# Side-chain swaps in a minibinder against alkylhydroperoxidase

The target is an alkylhydroperoxidase from Pseudomonadota.

Target sequence: MTDMHAPVTHEQNDPELIGHLGQVHPMMETRGLAPSLSALIELRASQINQCAYCVNMHVTEARKAGVPQEKLDKVIVWRHTNTFDDAERAVLAWTEALTKLDHHTDYASLRGTLRQHFSEHEITIITTDIAMINMWNRIQVSKH

Starting binder: GSRKKAAMLARTLRKFLMYQQAEGLAPVIDRLERFVEENAGDLEKIRKFIEESIKEKKKTANKVEKVQLKMLLKRLGIILDS

Modelled complex:
């Protein structure tokens, strides 16, 4: 009898499907998004989505990418500190907007701020990283 | 260059272990990550070590792990060939 409340091991049930979803990661690496910026995106989205496994993972990755401990400690309150530069703040705002999907969000204004710091291609890469992490947050949270 | 690609490989290995939750592969992935970091200046040495380590692990890998190793090798190839 299957325990109806047991965790679901998606990667054991269909390793090809889960593996295929992950093939995006090396492509993202070749597109040149700064690892420190990617780590901030991924950590913040994971905090909002309350994925404990993901938060631990992305703190580890951020440290390896050279993100100072002060930034890691303060990313959850990034609006209320001067630790992050304007480009990082634009990305963090974009990360929150695309994670929460509040119906009143002014996406055009947020894109305008991003354009002050990033090319059109870079904005696509940043946006894709945000979407990808939200996907993984959901897969991970659904296991338990 | 070589050091940049090595950093990309190391991140890809870590992300593979964590996102694919390939815990049965953790020892080989940890070993690969260490080797890549220690040999960042020599991509051909890295490529050879990756290929040999994955080939060796496949000998004892279960069905799920064999699929995961195939996917891992493909991901690392994207970076090595980039």
């Amino acid at each position: 009898m299957t325990d109806m409340h047991a965790p679901v091991t998606h990667e054991q049930n269909d390793p090809e499907l889960i593996g295929h979803l992950g093939q995006v990661h090396p492509m993202m690496e070749t597109r040149g998004l700064a690892p420190s910026l990617s780590a901030l995106i991924e950590l913040r989205a994971s905090q909002i989505n309350q994925c404990a496994y993901c938060v631990n993972m992305h703190v580890t990755e951020a440290r390896k990418a050279g993100v100072p401990q002060e930034k890691l400690d303060k990313v959850i309150v990034w609006r209320h500190t001067n630790t992050f530069d304007d480009a990082e703040r634009a990305v963090l705002a974009w990360t929150e907007a695309l994670t929460k999907l509040d119906h009143h969000t002014d996406y055009a204004s947020l894109r305008g701020t991003l354009r002050q710091h990033f090319s059109e291609h870079e904005i696509t890469i940043i946006t894709t990283d945000i979407a990808m992490i939200n996907m993984w947050n959901r897969i991970q949270v659904s296991k338990h | 260059g070589s050091r940049k690609k090595a950093a990309m490989l190391a991140r890809t290995l870590r992300k593979f272990l964590m996102y694919q939750q390939a815990e049965g592969l953790a020892p080989v992935i940890d070993r690969l990550e260490r080797f890549v970091e220690e040999n960042a200046g020599d991509l051909e040495k890295i490529r050879k070590f990756i290929e040999e380590s994955i080939k060796e692990k496949k000998k004892t890998a279960n069905k799920v792990e064999k699929v995961q190793l195939k996917m891992l090798l493909k991901r690392l190839g994207i970076i090595l060939d980039s």

All structures and binding outcomes here are computer predictions, not measurements.

## 1. R11I and Q21R

In the binder's first helix, R11 formed a salt bridge with target E29 and touched P35. Binder Q21, in the following loop, lay against target E11 and Y53 and hydrogen-bonded to Q140 and K143. Together, R11I and Q21R made predicted binding no different, so the starting design remained the baseline.

The isoleucine kept only target P35. The new arginine retained most of glutamine's contacts but put a positive charge beside target K143. Either both swaps were tolerated or their effects cancelled.

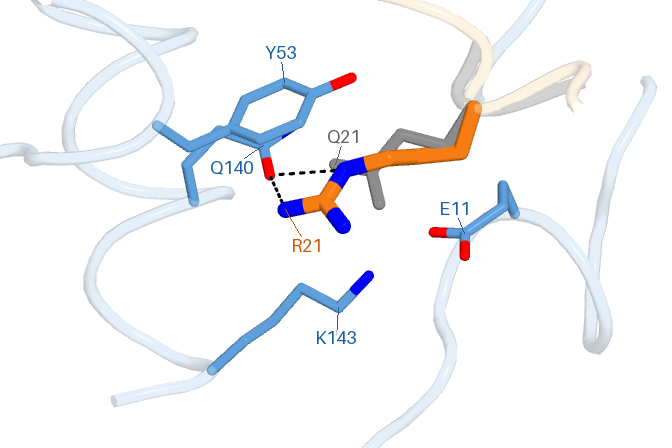
Q21R near target E11, Y53, Q140 and K143, with the old side chain gray, the new one orange and target residues blue. In every panel, a dashed line is a polar contact in that particular model; the description keeps to bonds found in a majority of the models.

## 2. Y19K and I78V

Binder Y19, in helix 1, nestled against target H25, M57 and W136, while I78, in helix 4, rested on target P26. Y19K with I78V was expected to weaken binding greatly, and neither was kept.

The lysine gained a salt bridge to target E42 but left M57, and the shorter valine lost P26. Binder M18 and Q21 also lost contacts with target Y53. A new ion pair apparently could not replace the lost packing, though the blame cannot be divided between the swaps.

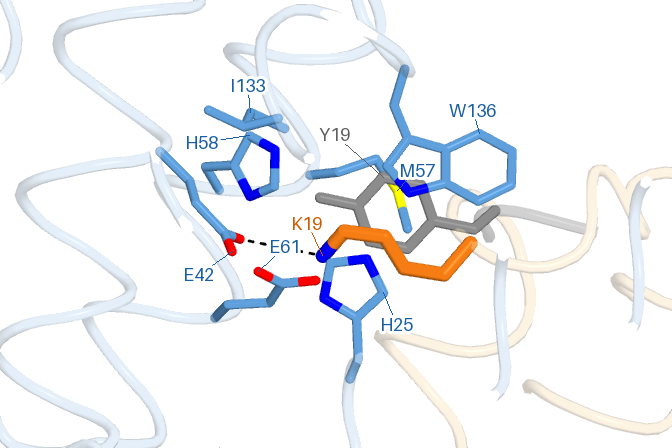
Y19K with target H25, E42, M57 and W136.

## 3. K15E

Binder K15, in helix 1, formed salt bridges with target E29 and E42 and lay against E61. In the model, K15E made the binder bind worse, and it was dropped.

The glutamate only grazed target H25, and the bridge from binder E37 to target K64 disappeared too. The likely problem was replacing a complementary charge with a repelling one in an acidic patch.

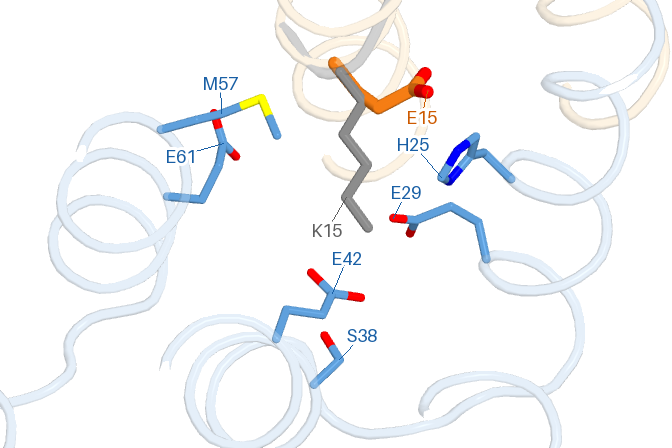
K15E with target H25, E29, E42 and E61.

## 4. I78G

This swap removed the binder side chain that rested on target P26. Placed in the baseline, I78G seemed unfavorable to predicted binding and was set aside.

Glycine made no lasting contact with the target. Leaving the nonpolar proline ring less covered probably mattered, and glycine's flexibility may also have loosened helix 4.

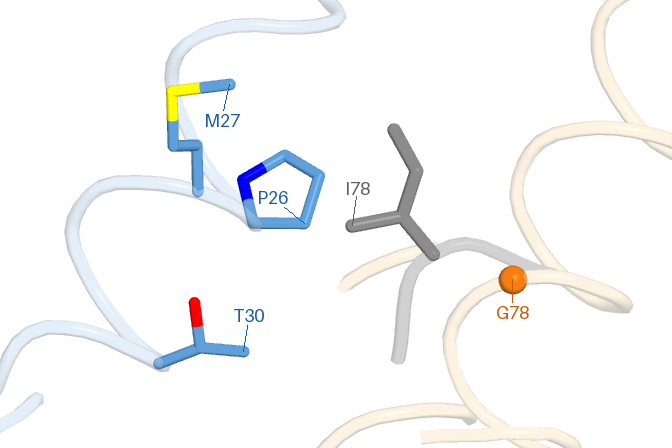
I78G with target P26, M27 and T30.

## 5. I78L

Here the same binder isoleucine on target P26 became its isomer, leucine. For the I78L variant, computed affinity held steady, so the baseline kept isoleucine.

Leucine still covered the proline, and binder R75 added a hydrogen bond to the backbone of target G22. The site seemed to need enough nonpolar bulk, with little preference about branching.

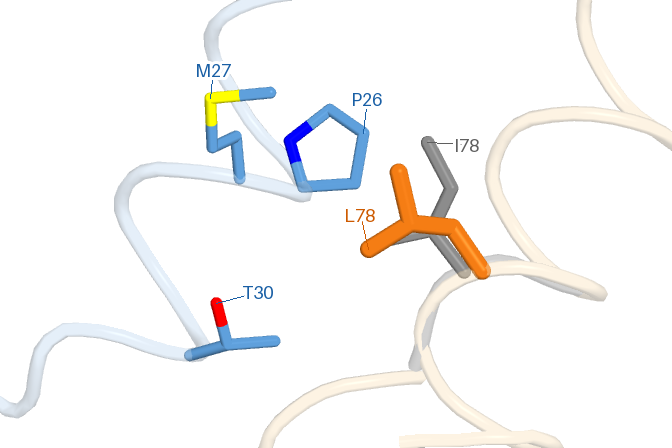
I78L with target P26, M27 and T30.

## 6. Q21N

Binder Q21, which reached target E11, Y53, Q140 and K143, was shortened by a methylene. Q21N made modelled binding essentially no different and was not adopted.

Asparagine stayed against target E11 and hydrogen-bonded to Y53 in place of Q140 and K143. This loop position could apparently change polar partners at little cost.

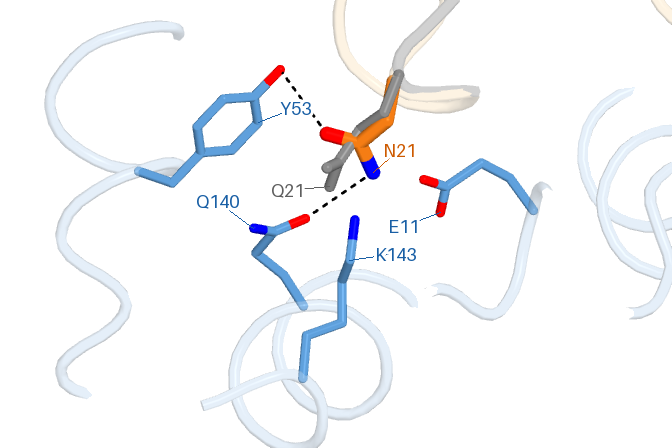
Q21N with target E11, Y53, Q140 and K143.

## 7. R11E

This swap reversed the charge of binder R11, which had paired with target E29 and touched P35. R11E was expected to weaken binding sharply and was discarded.

The glutamate sat close to target E29 and E61 and no longer touched P35. Since losing the salt bridge had been tolerated in variant 1, repulsion between the acids was the likelier cause.

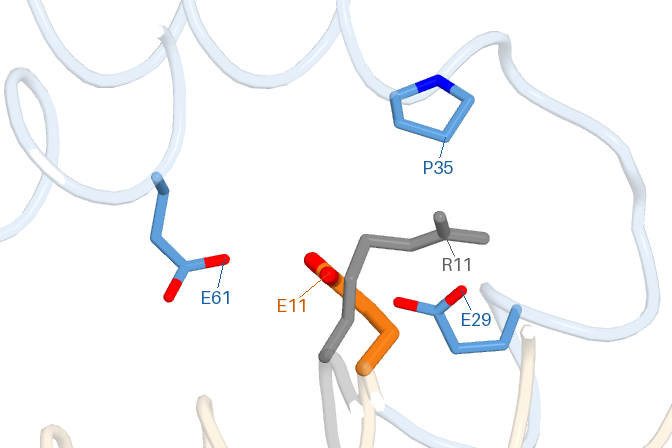
R11E with target E29, P35 and E61.

## 8. L17V and S82G

Binder L17, in helix 1, had no stable target contact, and the C-terminal S82 only brushed target T30. With L17V and S82G, the binder was predicted to bind no differently, and the baseline stood.

Neither new residue engaged the target. Binder R14 gained a salt bridge to target E61, while binder E37 lost its bridge to target K64. Both swapped positions looked peripheral to the interface.

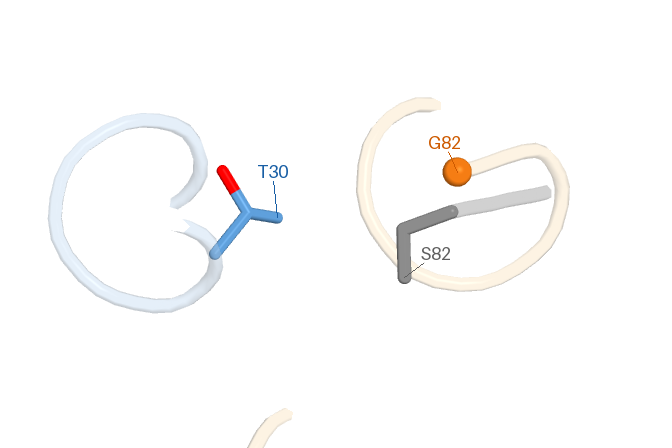
S82G beside target T30.

## 9. K15E and Y19F

Binder K15 had bridged target E29 and E42, and binder Y19 had lain against target H25, M57 and W136. In the baseline, K15E with Y19F appeared unfavorable to modelled binding, so neither was carried forward.

The glutamate sat beside the like-charged target E61. Phenylalanine kept target M57 and W136 and traded H25 for I133. K15E alone had also been a setback, so it could explain this result, leaving the value of the tyrosine hydroxyl unsettled.

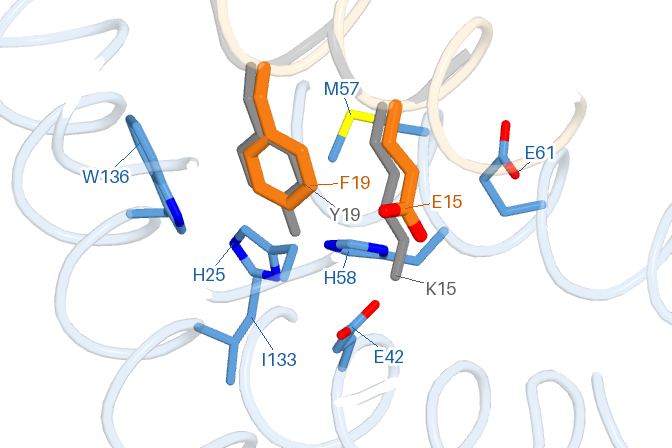
Y19F and K15E with target H25, E42, M57, E61, I133 and W136.

## 10. K74W and I78M

In the binder's helix 4, K74 skimmed target Q23 and I78 sat on target P26. For the K74W and I78M variant, predicted affinity stayed level, and the baseline was unchanged.

Tryptophan lay against target H20 and Q23, while methionine covered P26 and reached M27. The contacts don't explain why this wider coverage brought no benefit.

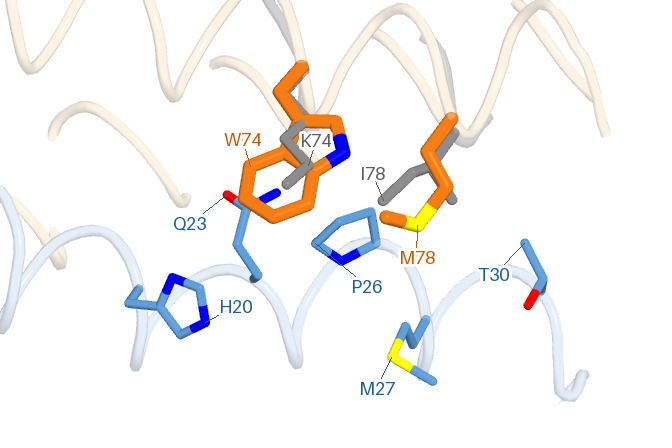
I78M and K74W with target H20, Q23, P26 and M27.

## 11. M71F

Binder M71, in helix 4, rested against target E16 and G19. M71F made predicted binding stronger and became the new baseline.

Phenylalanine kept those contacts and extended to target H20 and Q23. Glycine has no side chain, so target G19 leaves an open spot on its helix, which a broad, rigid ring probably covered better than flexible methionine.

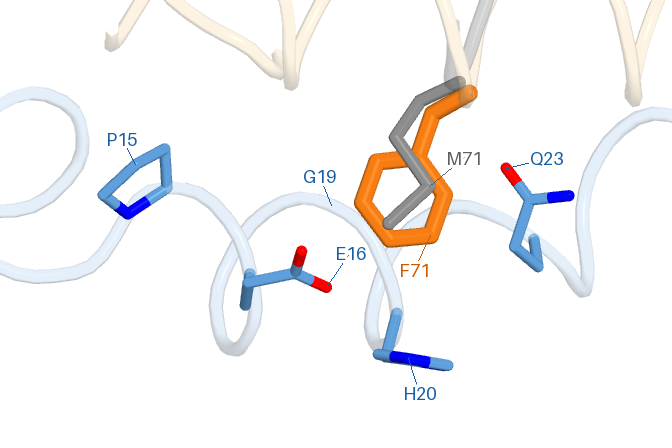
M71F with target E16, G19, H20 and Q23.

## 12. V64H and K70A

Along the binder's helix 4, V64 touched target Q12 and P15, and K70 now formed a salt bridge with target E16. V64H with K70A was expected to weaken binding, and the M71F baseline stayed.

Histidine kept valine's partners, but alanine lost the target entirely. Binder K15 also lost its bridge to target E29. The missing ion pairs were a plausible cause, although a poorer fit of histidine could not be excluded.

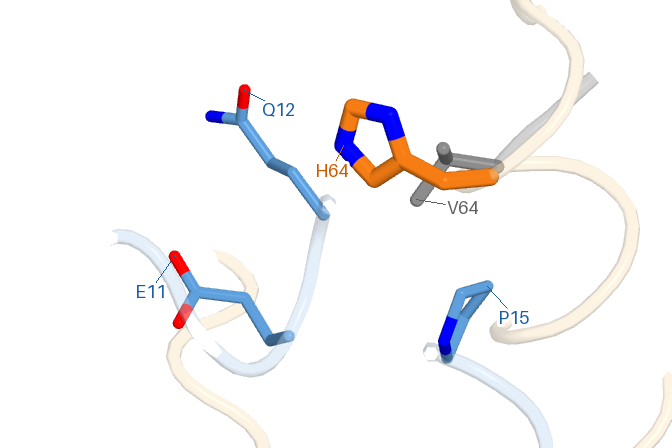
V64H with target E11, Q12 and P15.

## 13. R11K

Binder R11, bridging target E29 and touching P35, was exchanged for another positive residue. By prediction, R11K made the binder bind worse, so it was not kept.

Lysine preserved the bridge to target E29 but lost P35, and binder K15 stopped pairing with E29. Those changes may have contributed, but the main lesson was that positive charge alone did not suffice here.

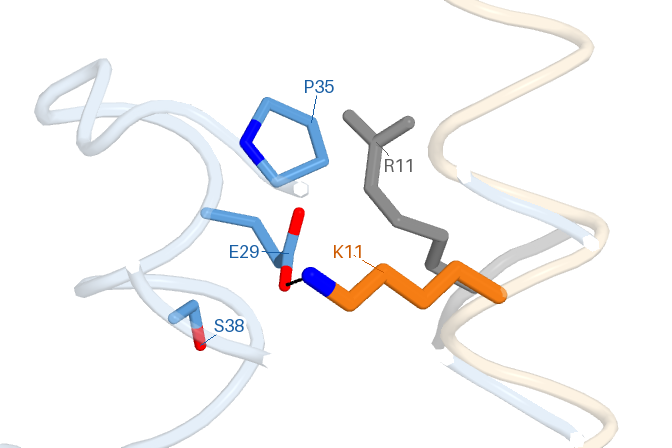
R11K with target E29, P35 and S38.

## 14. K15N and F71V

In this baseline, binder K15 paired with target E29 and touched E61, while binder F71 spanned target E16, G19, H20 and Q23. Combined, K15N and F71V seemed highly unfavorable to computed binding and were dropped.

Asparagine had no persistent contact, and valine reached only target G19. Binder K70 also lost its bridge to target E16, and binder R75 its hydrogen bond to target Q23. With both sites disrupted, this variant could not separate their contributions.

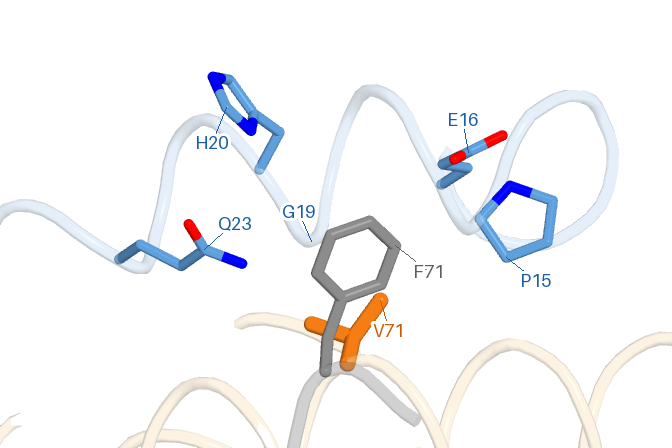
F71V with target E16, G19, H20 and Q23.

## 15. R11I and R14K

Binder R11 contacted target E29 and P35, and R14, a turn further along helix 1, sat near the like-charged target K64. For the R11I and R14K variant, modelled affinity declined, and the baseline stood.

Isoleucine again touched only target P35, and the lysine had no steady partner. R11I had been tolerated in variant 1, but with a different companion swap and baseline, so neither swap could be singled out.

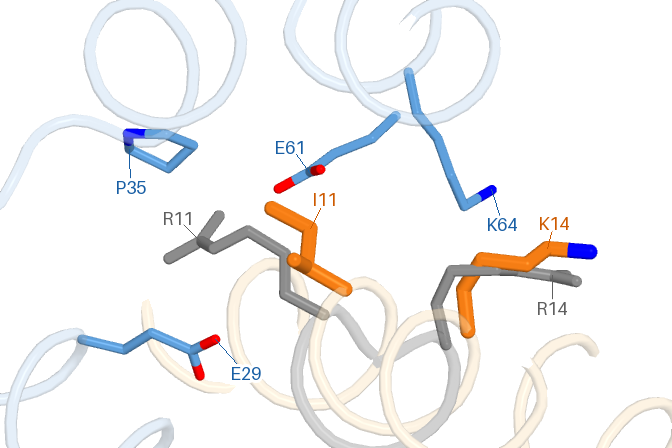
R11I and R14K with target E29, P35, E61 and K64.

## 16. F71V

The binder's ring over target E16, G19, H20 and Q23 was replaced with valine, this time alone. F71V made predicted binding much weaker, and phenylalanine stayed.

Only the target G19 contact survived. Binder K70 lost its bridge to target E16, and binder Q20 lost a hydrogen bond to the backbone of target I18. Valine was probably too short to cover the site, and its branching suits helices poorly. This swap alone could account for the large drop in variant 14.

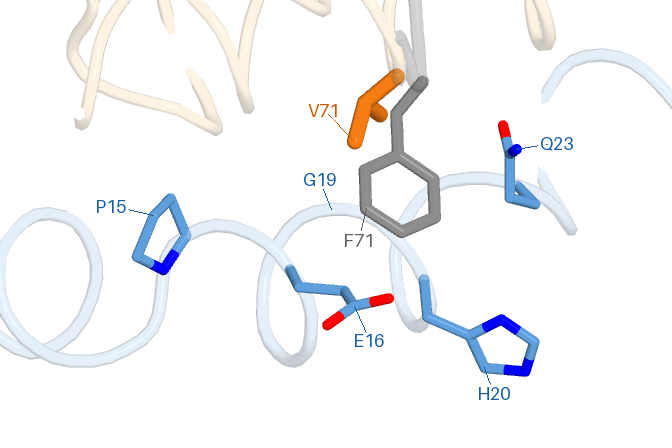
F71V with target P15, E16, G19, H20 and Q23.

## 17. I79M

Binder I79, near the end of helix 4, leaned on target P26. I79M was expected to weaken binding and was passed over.

Methionine kept target P26 and also reached E29, so lost contacts did not explain the result. Ordering a longer, more flexible side chain may have cost more than it returned.

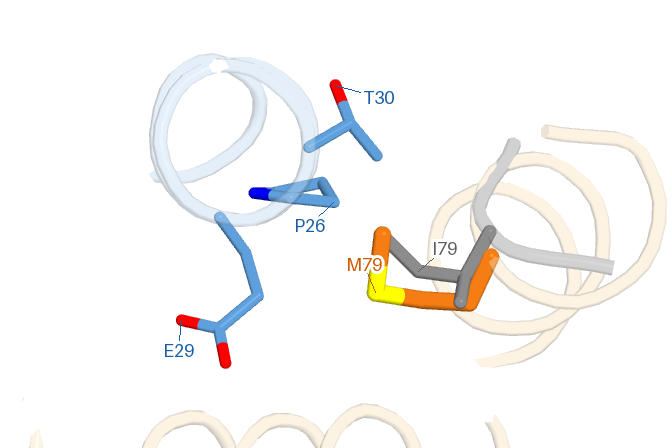
I79M with target P26, E29 and T30.

## 18. R11P and R75A

Binder R11 bridged target E29 and touched P35. Binder R75, in helix 4, lay across target G22, Q23 and P26, hydrogen-bonding to Q23 and the G19 backbone. R11P with R75A made the binder bind better in the model, and both joined the baseline.

Proline touched target E29, and alanine kept only a backbone hydrogen bond with target Q23. Binder K15 gave up target E29 and hydrogen-bonded to S38, while binder Y19 gained target H58. Removing the bulky arginines may have let the helices settle differently. However, the contacts gave no clear explanation, and neither swap was tried alone.

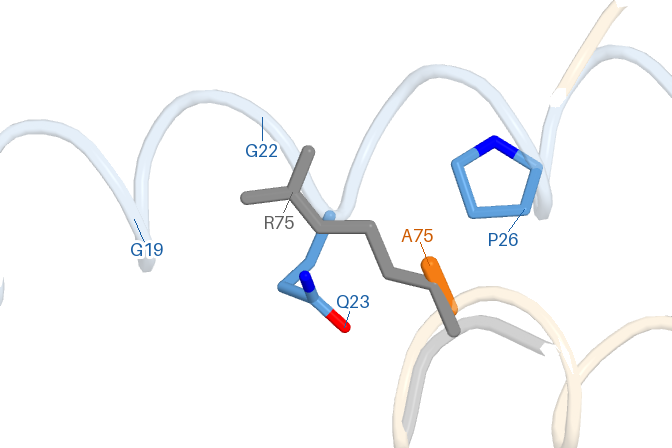
R75A with target G19, G22, Q23 and P26.

## What this target wants from a binder

The best design carried R11P, M71F and R75A. It had a confidently modelled interface and was predicted to bind far better than the start.

Final binder: GSRKKAAMLAPTLRKFLMYQQAEGLAPVIDRLERFVEENAGDLEKIRKFIEESIKEKKKTANKVEKVQLKFLLKALGIILDS

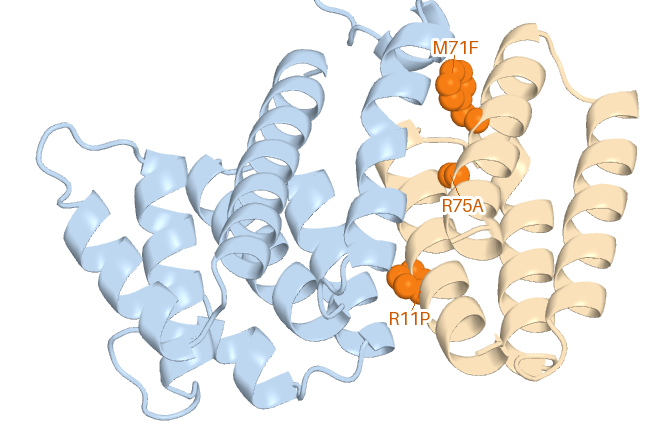
The final complex, with the target pale blue, the binder pale orange and the changed side chains as orange spheres.

On the binder's helix 4, the predictions favored a broad aromatic at position 71, over target G19 and its neighbors. Target P26 was best served by nonpolar bulk, with isoleucine or leucine at binder 78 and isoleucine over methionine at 79. Binder V64 and K70, facing target P15 and E16 respectively, looked worth keeping, though they were only changed together.

On helix 1, the predictions favored lysine at binder 15, among the target's glutamates, and probably an aromatic at 19, against target W136. The neighboring loop tolerated other polar residues at binder 21. The arginines at binder 11 and 75 were dispensable when replaced together by proline and alanine.

The predictions argued against acids at binder 11 or 15, lysine at 11, valine at 71 and glycine at 78. Extra contacts alone were no guarantee of better predicted binding.